Mutations of a helical minibinder against a HEPN domain-containing protein

The surface that the binder covers on its target, a HEPN domain-containing protein from Candidatus Marsarchaeota, is formed by the ends of two helices, the loops that follow them and the C-terminus of the chain. It combines aliphatic side chains and a tyrosine with charged residues and accessible backbone groups. All structures described here, and all gains, losses and neutral effects, are computational estimates rather than measurements.

Target sequence: MSFDYAELLLNRSLGYLEEAEHAFSKGHVDVCAVNAEIAAQLALKAFIVKLGYEPPRTHEIRKLLGEISRITDLQDVKVFATKHKNELIILEDARRIGQYGELPLDQERAEITLKTARAVIELVKKIWSL

Starting sequence of the 73-residue binder: SVLEERYDLFLEAVETGDEEVMRRLARLAEQHEYYRSARFYLRWIEAVSEGDEQRAAVAARVARKHAEEELAQ

Predicted starting complex, target first:
């Protein structure tokens, strides 16, 4: 079996999602939010690598979705980005707030980051073989 | 030139949908070490043969993006 960088990144993203789930179950909401953001970001970068590109330098999840939409013209990606716009903004900020914020995230916001990261990864899995 | 030959073949593949033209395109890309492009030409062929219009459209669009990037040098 040859090494596949896109598969490696996707597998890492699944690992980060698992850690976010675990942190949420333990009530460690800041750690949940950080891992959820990393999971979603890596999954999108994994798909961009699968399309034959190097991983983008941007950390903004909506920009990554925009790149995928520009390259593939997939309606599912466009619809997803529009439908989840506010949750994606929350998710993008979650790593910064969870690491450096002066106030802890509340459980409701952490849950939004976790659910949104799941949705991003489900989208990536859905389109993976296209 | 190789780029002109590939571009002409790509246009013929789009216009005709002919699997043999698409296979010639993939072989030409592989011969000249354009492995990224060749991969998506092969995905295009598979999608067309299976009647999967969405996969075919995605593969063709990604292949065109690769070709445009190569030409924009």
């Amino acid at each position: 079996m040859s090494f596949d960088y896109a598969e490696l990144l996707l597998n890492r993203s699944l690992g980060y999602l698992e850690e976010a789930e675990h942190a949420f179950s333990k009530g460690h909401v800041d750690v949940c939010a950080v891992n959820a953001e990393i999971a979603a970001q890596l999954a999108l970068k994994a798909f961009i690598v699968k399309l034959g590109y190097e991983p983008p330098r941007t950390h903004e999840i909506r920009k990554l979705l925009g790149e995928i939409s520009r390259i593939t013209d997939l309606q599912d990606v466009k619809v997803f980005a529009t439908k989840h716009k506010n949750e994606l903004i929350i998710l993008e900020d979650a790593r910064r707030i969870g690491q450096y914020g002066e106030l802890p995230l509340d459980q409701e916001r952490a849950e939004i980051t976790l659910k949104t990261a799941r949705a991003v990864i489900e989208l990536v899995k859905k389109i993976w073989s296209l | 030139s190789v780029l002109e030959e590939r571009y002409d073949l790509f246009l013929e593949a789009v216009e005709t949908g002919d699997e043999e033209v698409m296979r010639r395109l993939a072989r030409l890309a592989e011969q000249h070490e354009y492995y990224r492009s060749a991969r998506f030409y092969l995905r295009w062929i598979e999608a067309v043969s299976e009647g999967d219009e969405q996969r075919a459209a995605v593969a063709a669009r990604v292949a065109r993006k690769h070709a445009e990037e190569e030409l924009a040098q």

The starting binder meets the target through its third and fourth helices. On helix 3, R36 hydrogen-bonds to the backbone of target G52, F40 rests against target L51, and R43 lies near the similarly charged target K50. On helix 4, Q54 and R55 contact target L130, V58 contacts target L74 and L130, and R61 lies along target T72 and D73. Farther along, K65 is close to target R70, H66 hydrogen-bonds to the backbone of target L51, and both H66 and E69 lean on target Y53, to which E69 also hydrogen-bonds. Each candidate is made from, and compared with, the best binder so far, called the parent sequence.

The first candidate combines I45V and V48S in helix 3 with A57R in helix 4, and predicted binding is improved. None of these positions has a persistent contact with the target before or after mutation, although binder H66 gains a contact with target G52. The benefit may be indirect and cannot be assigned to any one mutation. All three are carried forward.

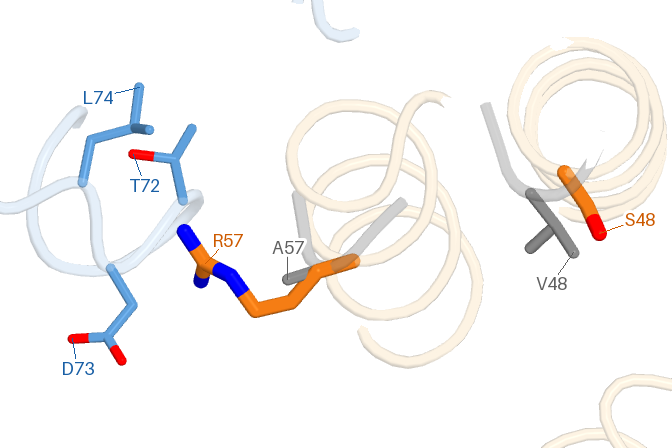
Binder mutations A57R and V48S with target T72, D73 and L74; in close-ups, old side chains are gray, new ones orange and target residues blue. The close-ups each come from a single predicted structure, whose polar contacts are dashed; a bond that most other predictions lack is treated as absent in the text.

A26R, in helix 2, is predicted to be beneficial. Neither alanine nor arginine engages the target consistently here, so the contacts do not explain the gain. R26 becomes part of the parent sequence.

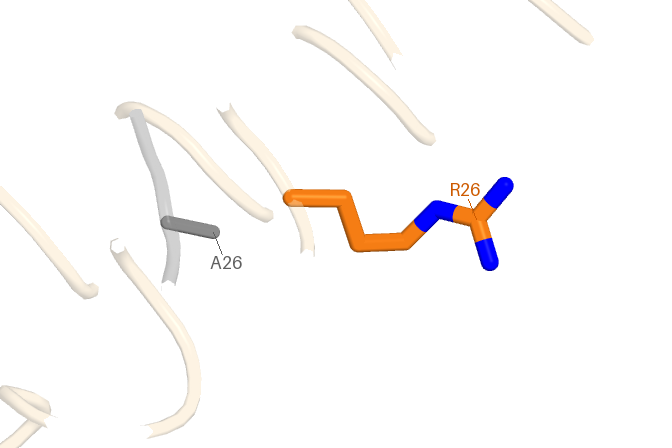
A26R, with the old binder superposed on the new pose and no target residue near enough to be drawn.

With K65L in helix 4, the binder is more likely to bind, by the model. In the parent sequence the lysine lies against target I71, and leucine keeps that contact. A branched hydrocarbon plausibly suits the isoleucine better, and it removes a positive charge that sat near target R70 in the starting complex. L65 is retained along with the earlier mutations.

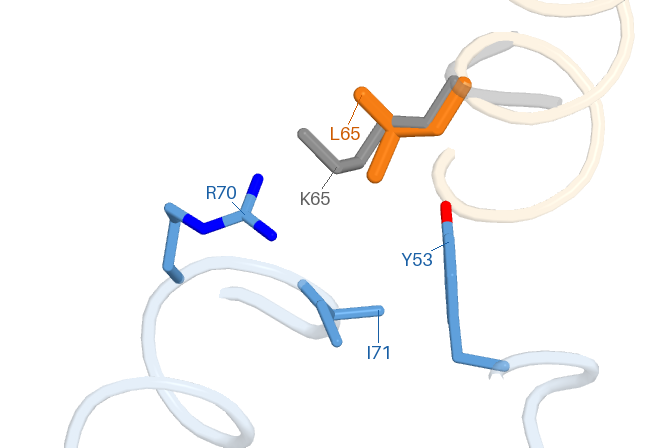
K65L with target Y53, R70 and I71.

The helix 3 mutation R43Y is predicted to be strongly deleterious. Arginine here is close to target K50, so removing its charge might be expected to relieve repulsion, yet the tyrosine variant cannot be placed reliably on the target. The contacts of R43 do not account for this, and the parent sequence is kept.

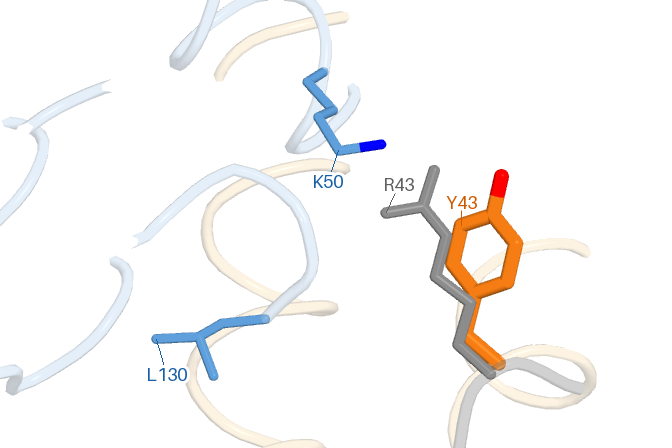
R43Y superposed on the parent pose, with target K50 and L130.

Q54R, in helix 4, leaves predicted binding essentially unchanged. Glutamine contacts target L74 and L130, whereas arginine keeps the L130 contact, gives up L74 and forms a salt bridge with target D76. The new ion pair may simply offset the lost packing, since exposed salt bridges compete with water and often contribute little. The mutation is not adopted.

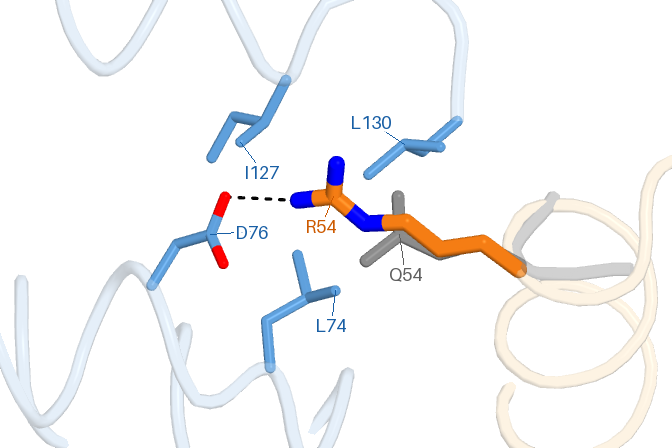
Q54R with target L74, D76, I127 and L130.

When R36L and R43Q in helix 3 are combined with R61V in helix 4, predicted binding is greatly reduced. In the parent sequence, R36 hydrogen-bonds to the backbone of target G52, R43 is near target K50, and R61 now hydrogen-bonds to the backbone of target R70 and I71. Leucine and valine side chains cannot form such bonds, but the candidate has no well-defined binding mode and the loss cannot be divided among its mutations.

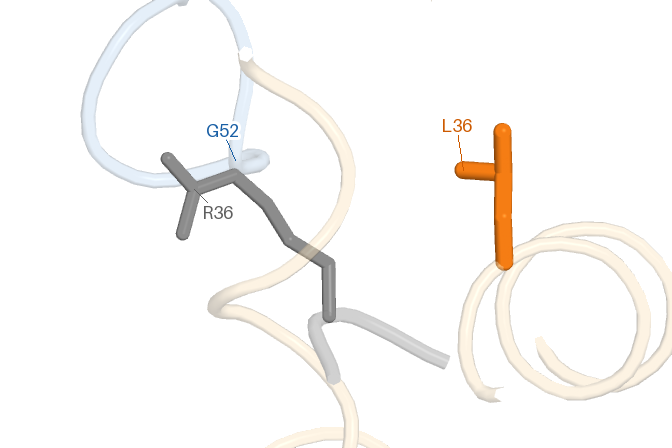
R36L superposed on the parent pose, with target G52.

E15R, a charge reversal in helix 1, is predicted to be neutral. Neither side chain has a lasting contact with the target, which is consistent with the charge at this position mattering little. The parent sequence keeps E15.

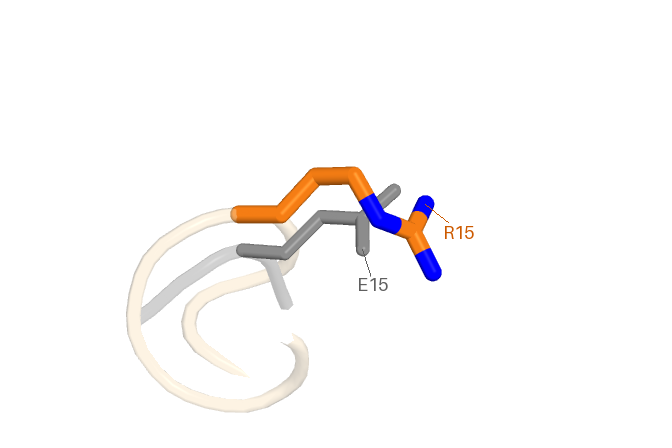
E15R, with no target residue close enough to appear.

The next candidate carries R61Q in helix 4 and is less likely to bind, by the model. Glutamine still touches target T72, but it loses the contact with target D73 and the hydrogen bonds to the backbone of target R70 and I71. Those backbone groups lie at the end of a target helix, where free carbonyls typically welcome a positively charged donor. The shorter, neutral glutamine appears to be a poor substitute.

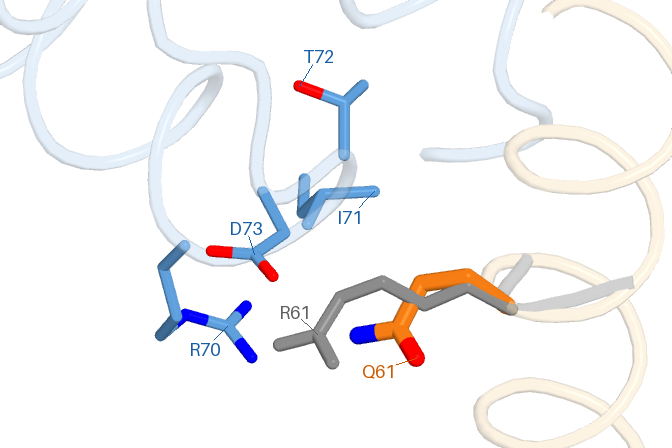
R61Q with target R70, I71, T72 and D73.

Together, D8R and E15R in helix 1 and R43Y in helix 3 are predicted to be strongly deleterious. The helix 1 positions have no stable target contact in the parent sequence, R43 neighbors target K50, and the candidate yields no dependable complex. Because R43Y alone behaves similarly and E15R alone is neutral, the tyrosine is probably sufficient for the loss. Adding positive charge on helix 1 does not compensate.

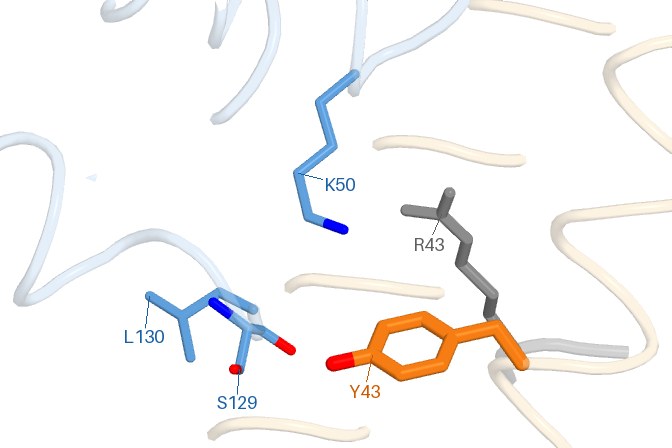
R43Y superposed on the parent pose, with target K50, S129 and L130.

Predicted binding is reduced by R36G in helix 3. Arginine lies against target G52 and hydrogen-bonds to its backbone, while glycine makes no sustained contact. Binder E69 also loses its hydrogen bond and packing with target Y53. Both the missing side chain and the low helix propensity of glycine could contribute.

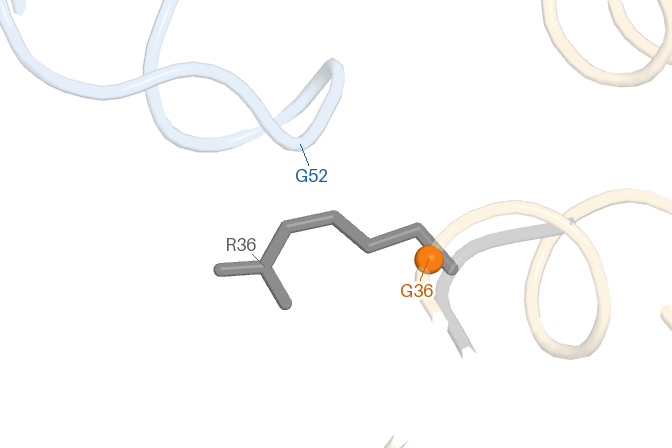
R36G with target G52.

R61D, in helix 4, makes the binder much less likely to bind, by the model. The arginine reaches across target R70 to D73, but with aspartate the placement of the whole binder becomes uncertain. A short, negative side chain cannot donate hydrogen bonds to backbone carbonyls and may be repelled by target D73, which would explain why it fares worse than glutamine.

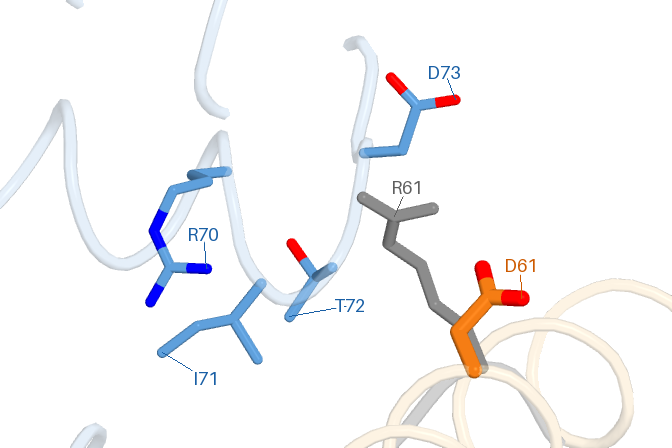
R61D with target R70, I71, T72 and D73.

In helix 1, F10G is predicted to be deleterious. Neither residue is in regular contact with the target, so the interface offers no direct explanation. Replacing a large aromatic side chain with glycine may weaken the helix or its packing within the binder.

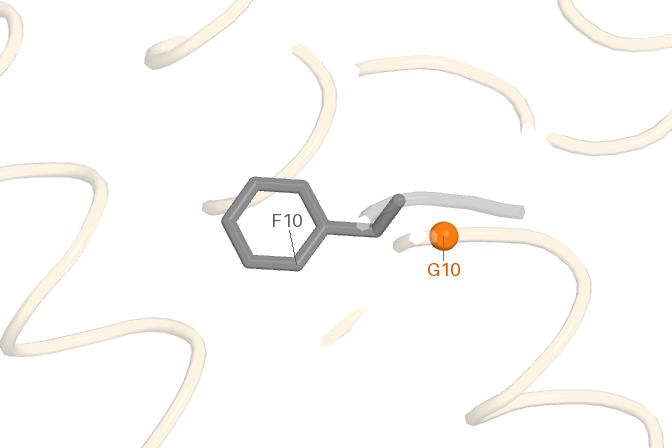
F10G, with no target residue within drawing range.

With the charge reversal R43E in helix 3, predicted binding is sharply reduced. Glutamate could in principle turn the like-charge pairing with target K50 into an attraction, but no trustworthy arrangement of the complex emerges. Taken with R43Y, this suggests that arginine has a role that its proximity to the lysine does not reveal.

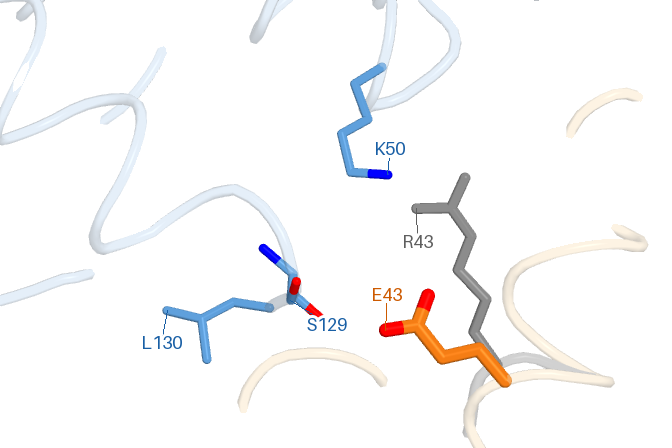
R43E superposed on the parent pose, with target K50, S129 and L130.

A candidate with Q54A, V58F and L65W, all in helix 4, is predicted to be strongly deleterious. A54 loses target L74 and only grazes target L130. F58 keeps the valine's contacts with target T72 and L74 and adds L51 and L130, while W65 keeps target I71, adds R70 and hydrogen-bonds to Y53. Elsewhere, binder V62 gains target L51, but binder H66 and E69 lose their packing against target G52 and Y53, respectively. The bulky rings may disturb the fit despite their added contacts, though their effects cannot be separated from each other or from that of Q54A.

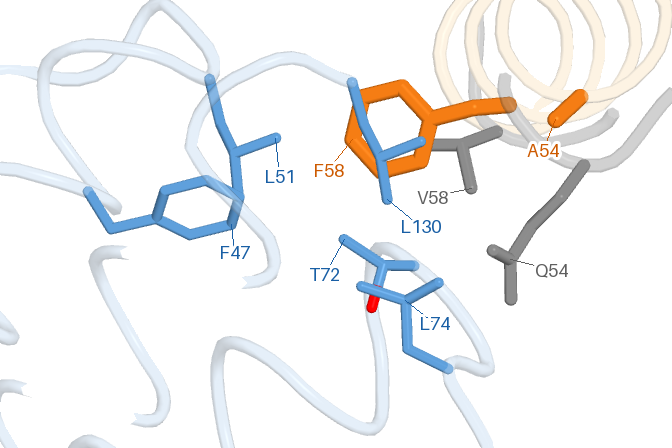
V58F and Q54A with target F47, L51, T72, L74 and L130.

Combining R36A and R43V in helix 3 with V58N in helix 4 greatly reduces predicted binding. The mutations remove the side chain that bonds to target G52, replace the arginine near target K50, and put a polar amide where valine meets target T72 and L74. No reliable complex results. The earlier single mutations make position 43 a plausible cause, but any of the three may contribute.

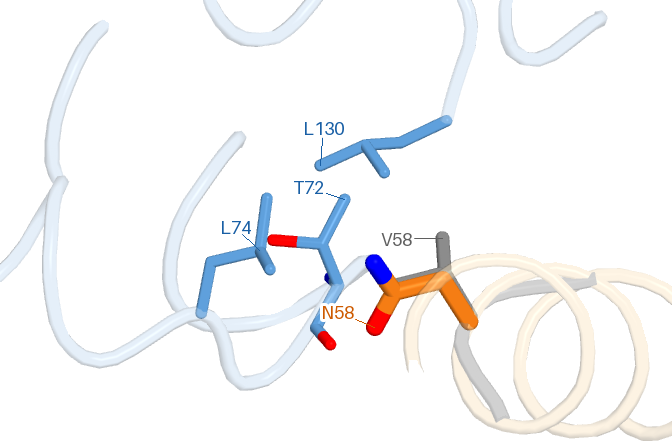
V58N superposed on the parent pose, with target T72, L74 and L130.

R36T, in helix 3, is predicted to be neutral. Threonine makes only a glancing contact with target G52 and lacks the backbone hydrogen bond, and binder E69 loses its hydrogen bond and packing with target Y53. These interactions therefore appear dispensable here. The cost of R36G, which also loses them, more probably reflects helix flexibility or the complete absence of a side chain. The parent sequence keeps R36.

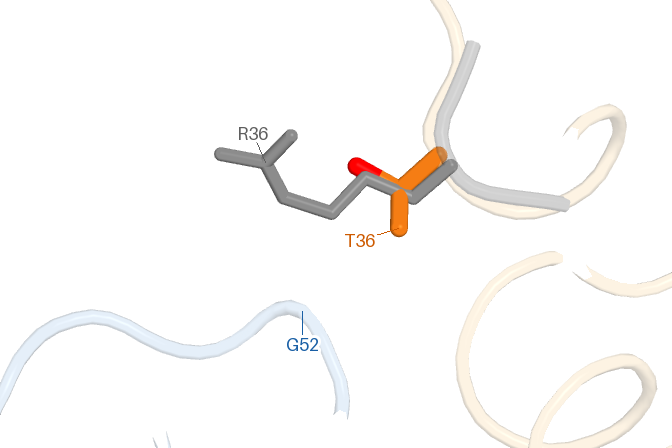
R36T with target G52.

For F40Y in helix 3, predicted binding is greatly reduced. Phenylalanine rests against target L51, whereas tyrosine loses that contact and instead hydrogen-bonds to the backbone of target K50. Satisfying the added hydroxyl may draw the ring away from the leucine, and the new polar bond does not seem to replace the hydrophobic contact.

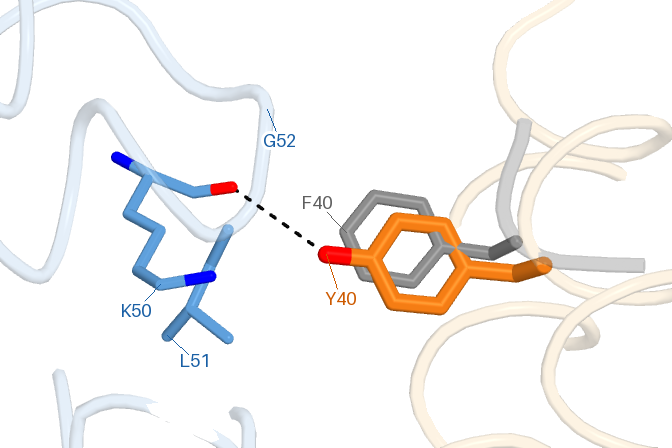
F40Y with target K50, L51 and G52.

At the same position, F40D is predicted to be strongly deleterious. The ring that covers target L51 is gone, and the binder has no clearly determined position on the target. A small carboxylate is likely to be costly to bury against leucine, so both mutations at this site point to a need for a nonpolar side chain.

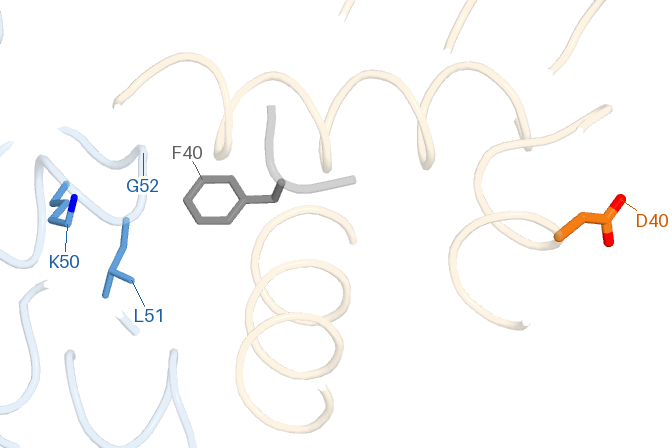
F40D superposed on the parent pose, with target K50, L51 and G52.

A candidate carrying R36S in helix 3 with Q54Y and H66Y in helix 4 is far less likely to bind, by the model. In the parent sequence, R36 meets target G52 and Q54 meets target L74 and L130, while H66 hydrogen-bonds to the backbone of target L51 and lies against G52 and Y53. Tyrosine may be unable to reproduce the histidine's geometry, but the new complex is too uncertain to interpret and none of these mutations is tested alone.

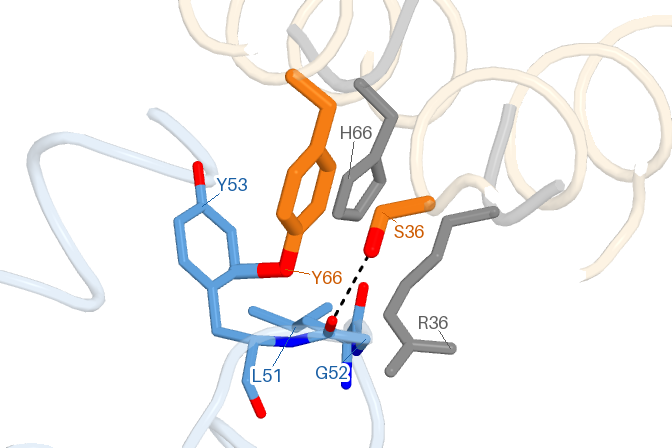
H66Y and R36S with target L51, G52 and Y53.

The best design overall is the third candidate, which carries I45V, V48S, A57R, A26R and K65L. Its predicted binding is greatly improved over that of the starting design, and its interface is modelled with confidence.

Final sequence: SVLEERYDLFLEAVETGDEEVMRRLRRLAEQHEYYRSARFYLRWVEASSEGDEQRARVAARVARLHAEEELAQ

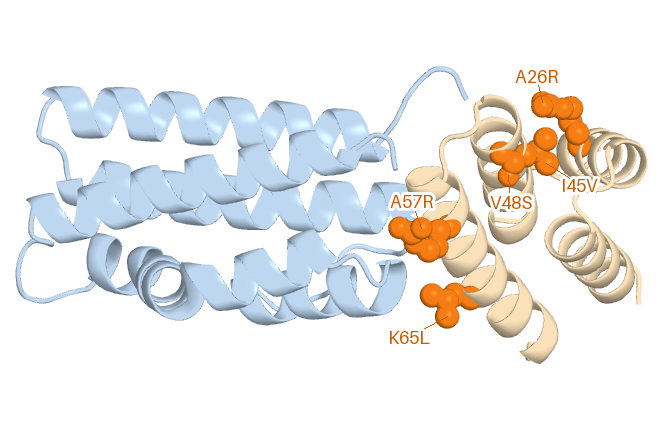
The whole final complex, with the target in pale blue, the binder in pale orange and the side chains that differ from the start as orange spheres.

Against this target, the predictions favor a binder that covers the exposed aliphatic residues with nonpolar side chains and offers hydrogen bonds to the backbone at the helix ends. The best-supported binder choices are phenylalanine at 40 against target L51, leucine at 65 against target I71, and arginine at 61 reaching the backbone of target R70 and I71. Arginine at 43 is also favored over every replacement tried, despite the nearby target K50. Binder V58, against target T72 and L74, and H66, against target L51 to Y53, are reasonable to keep, although they are mutated only in combinations. Position 36 tolerates threonine and position 54 tolerates arginine, without predicted gain. Away from the interface, the predictions favor R26 and the combination of V45, S48 and R57.

The predictions disfavor a hydroxyl or a negative charge at binder position 40, a shorter neutral or acidic residue at 61, and glycine at the helical positions 10 and 36. They also disfavor enlarging 58 and 65 to aromatic residues while trimming 54, which shows that added contacts need not improve predicted binding on this surface.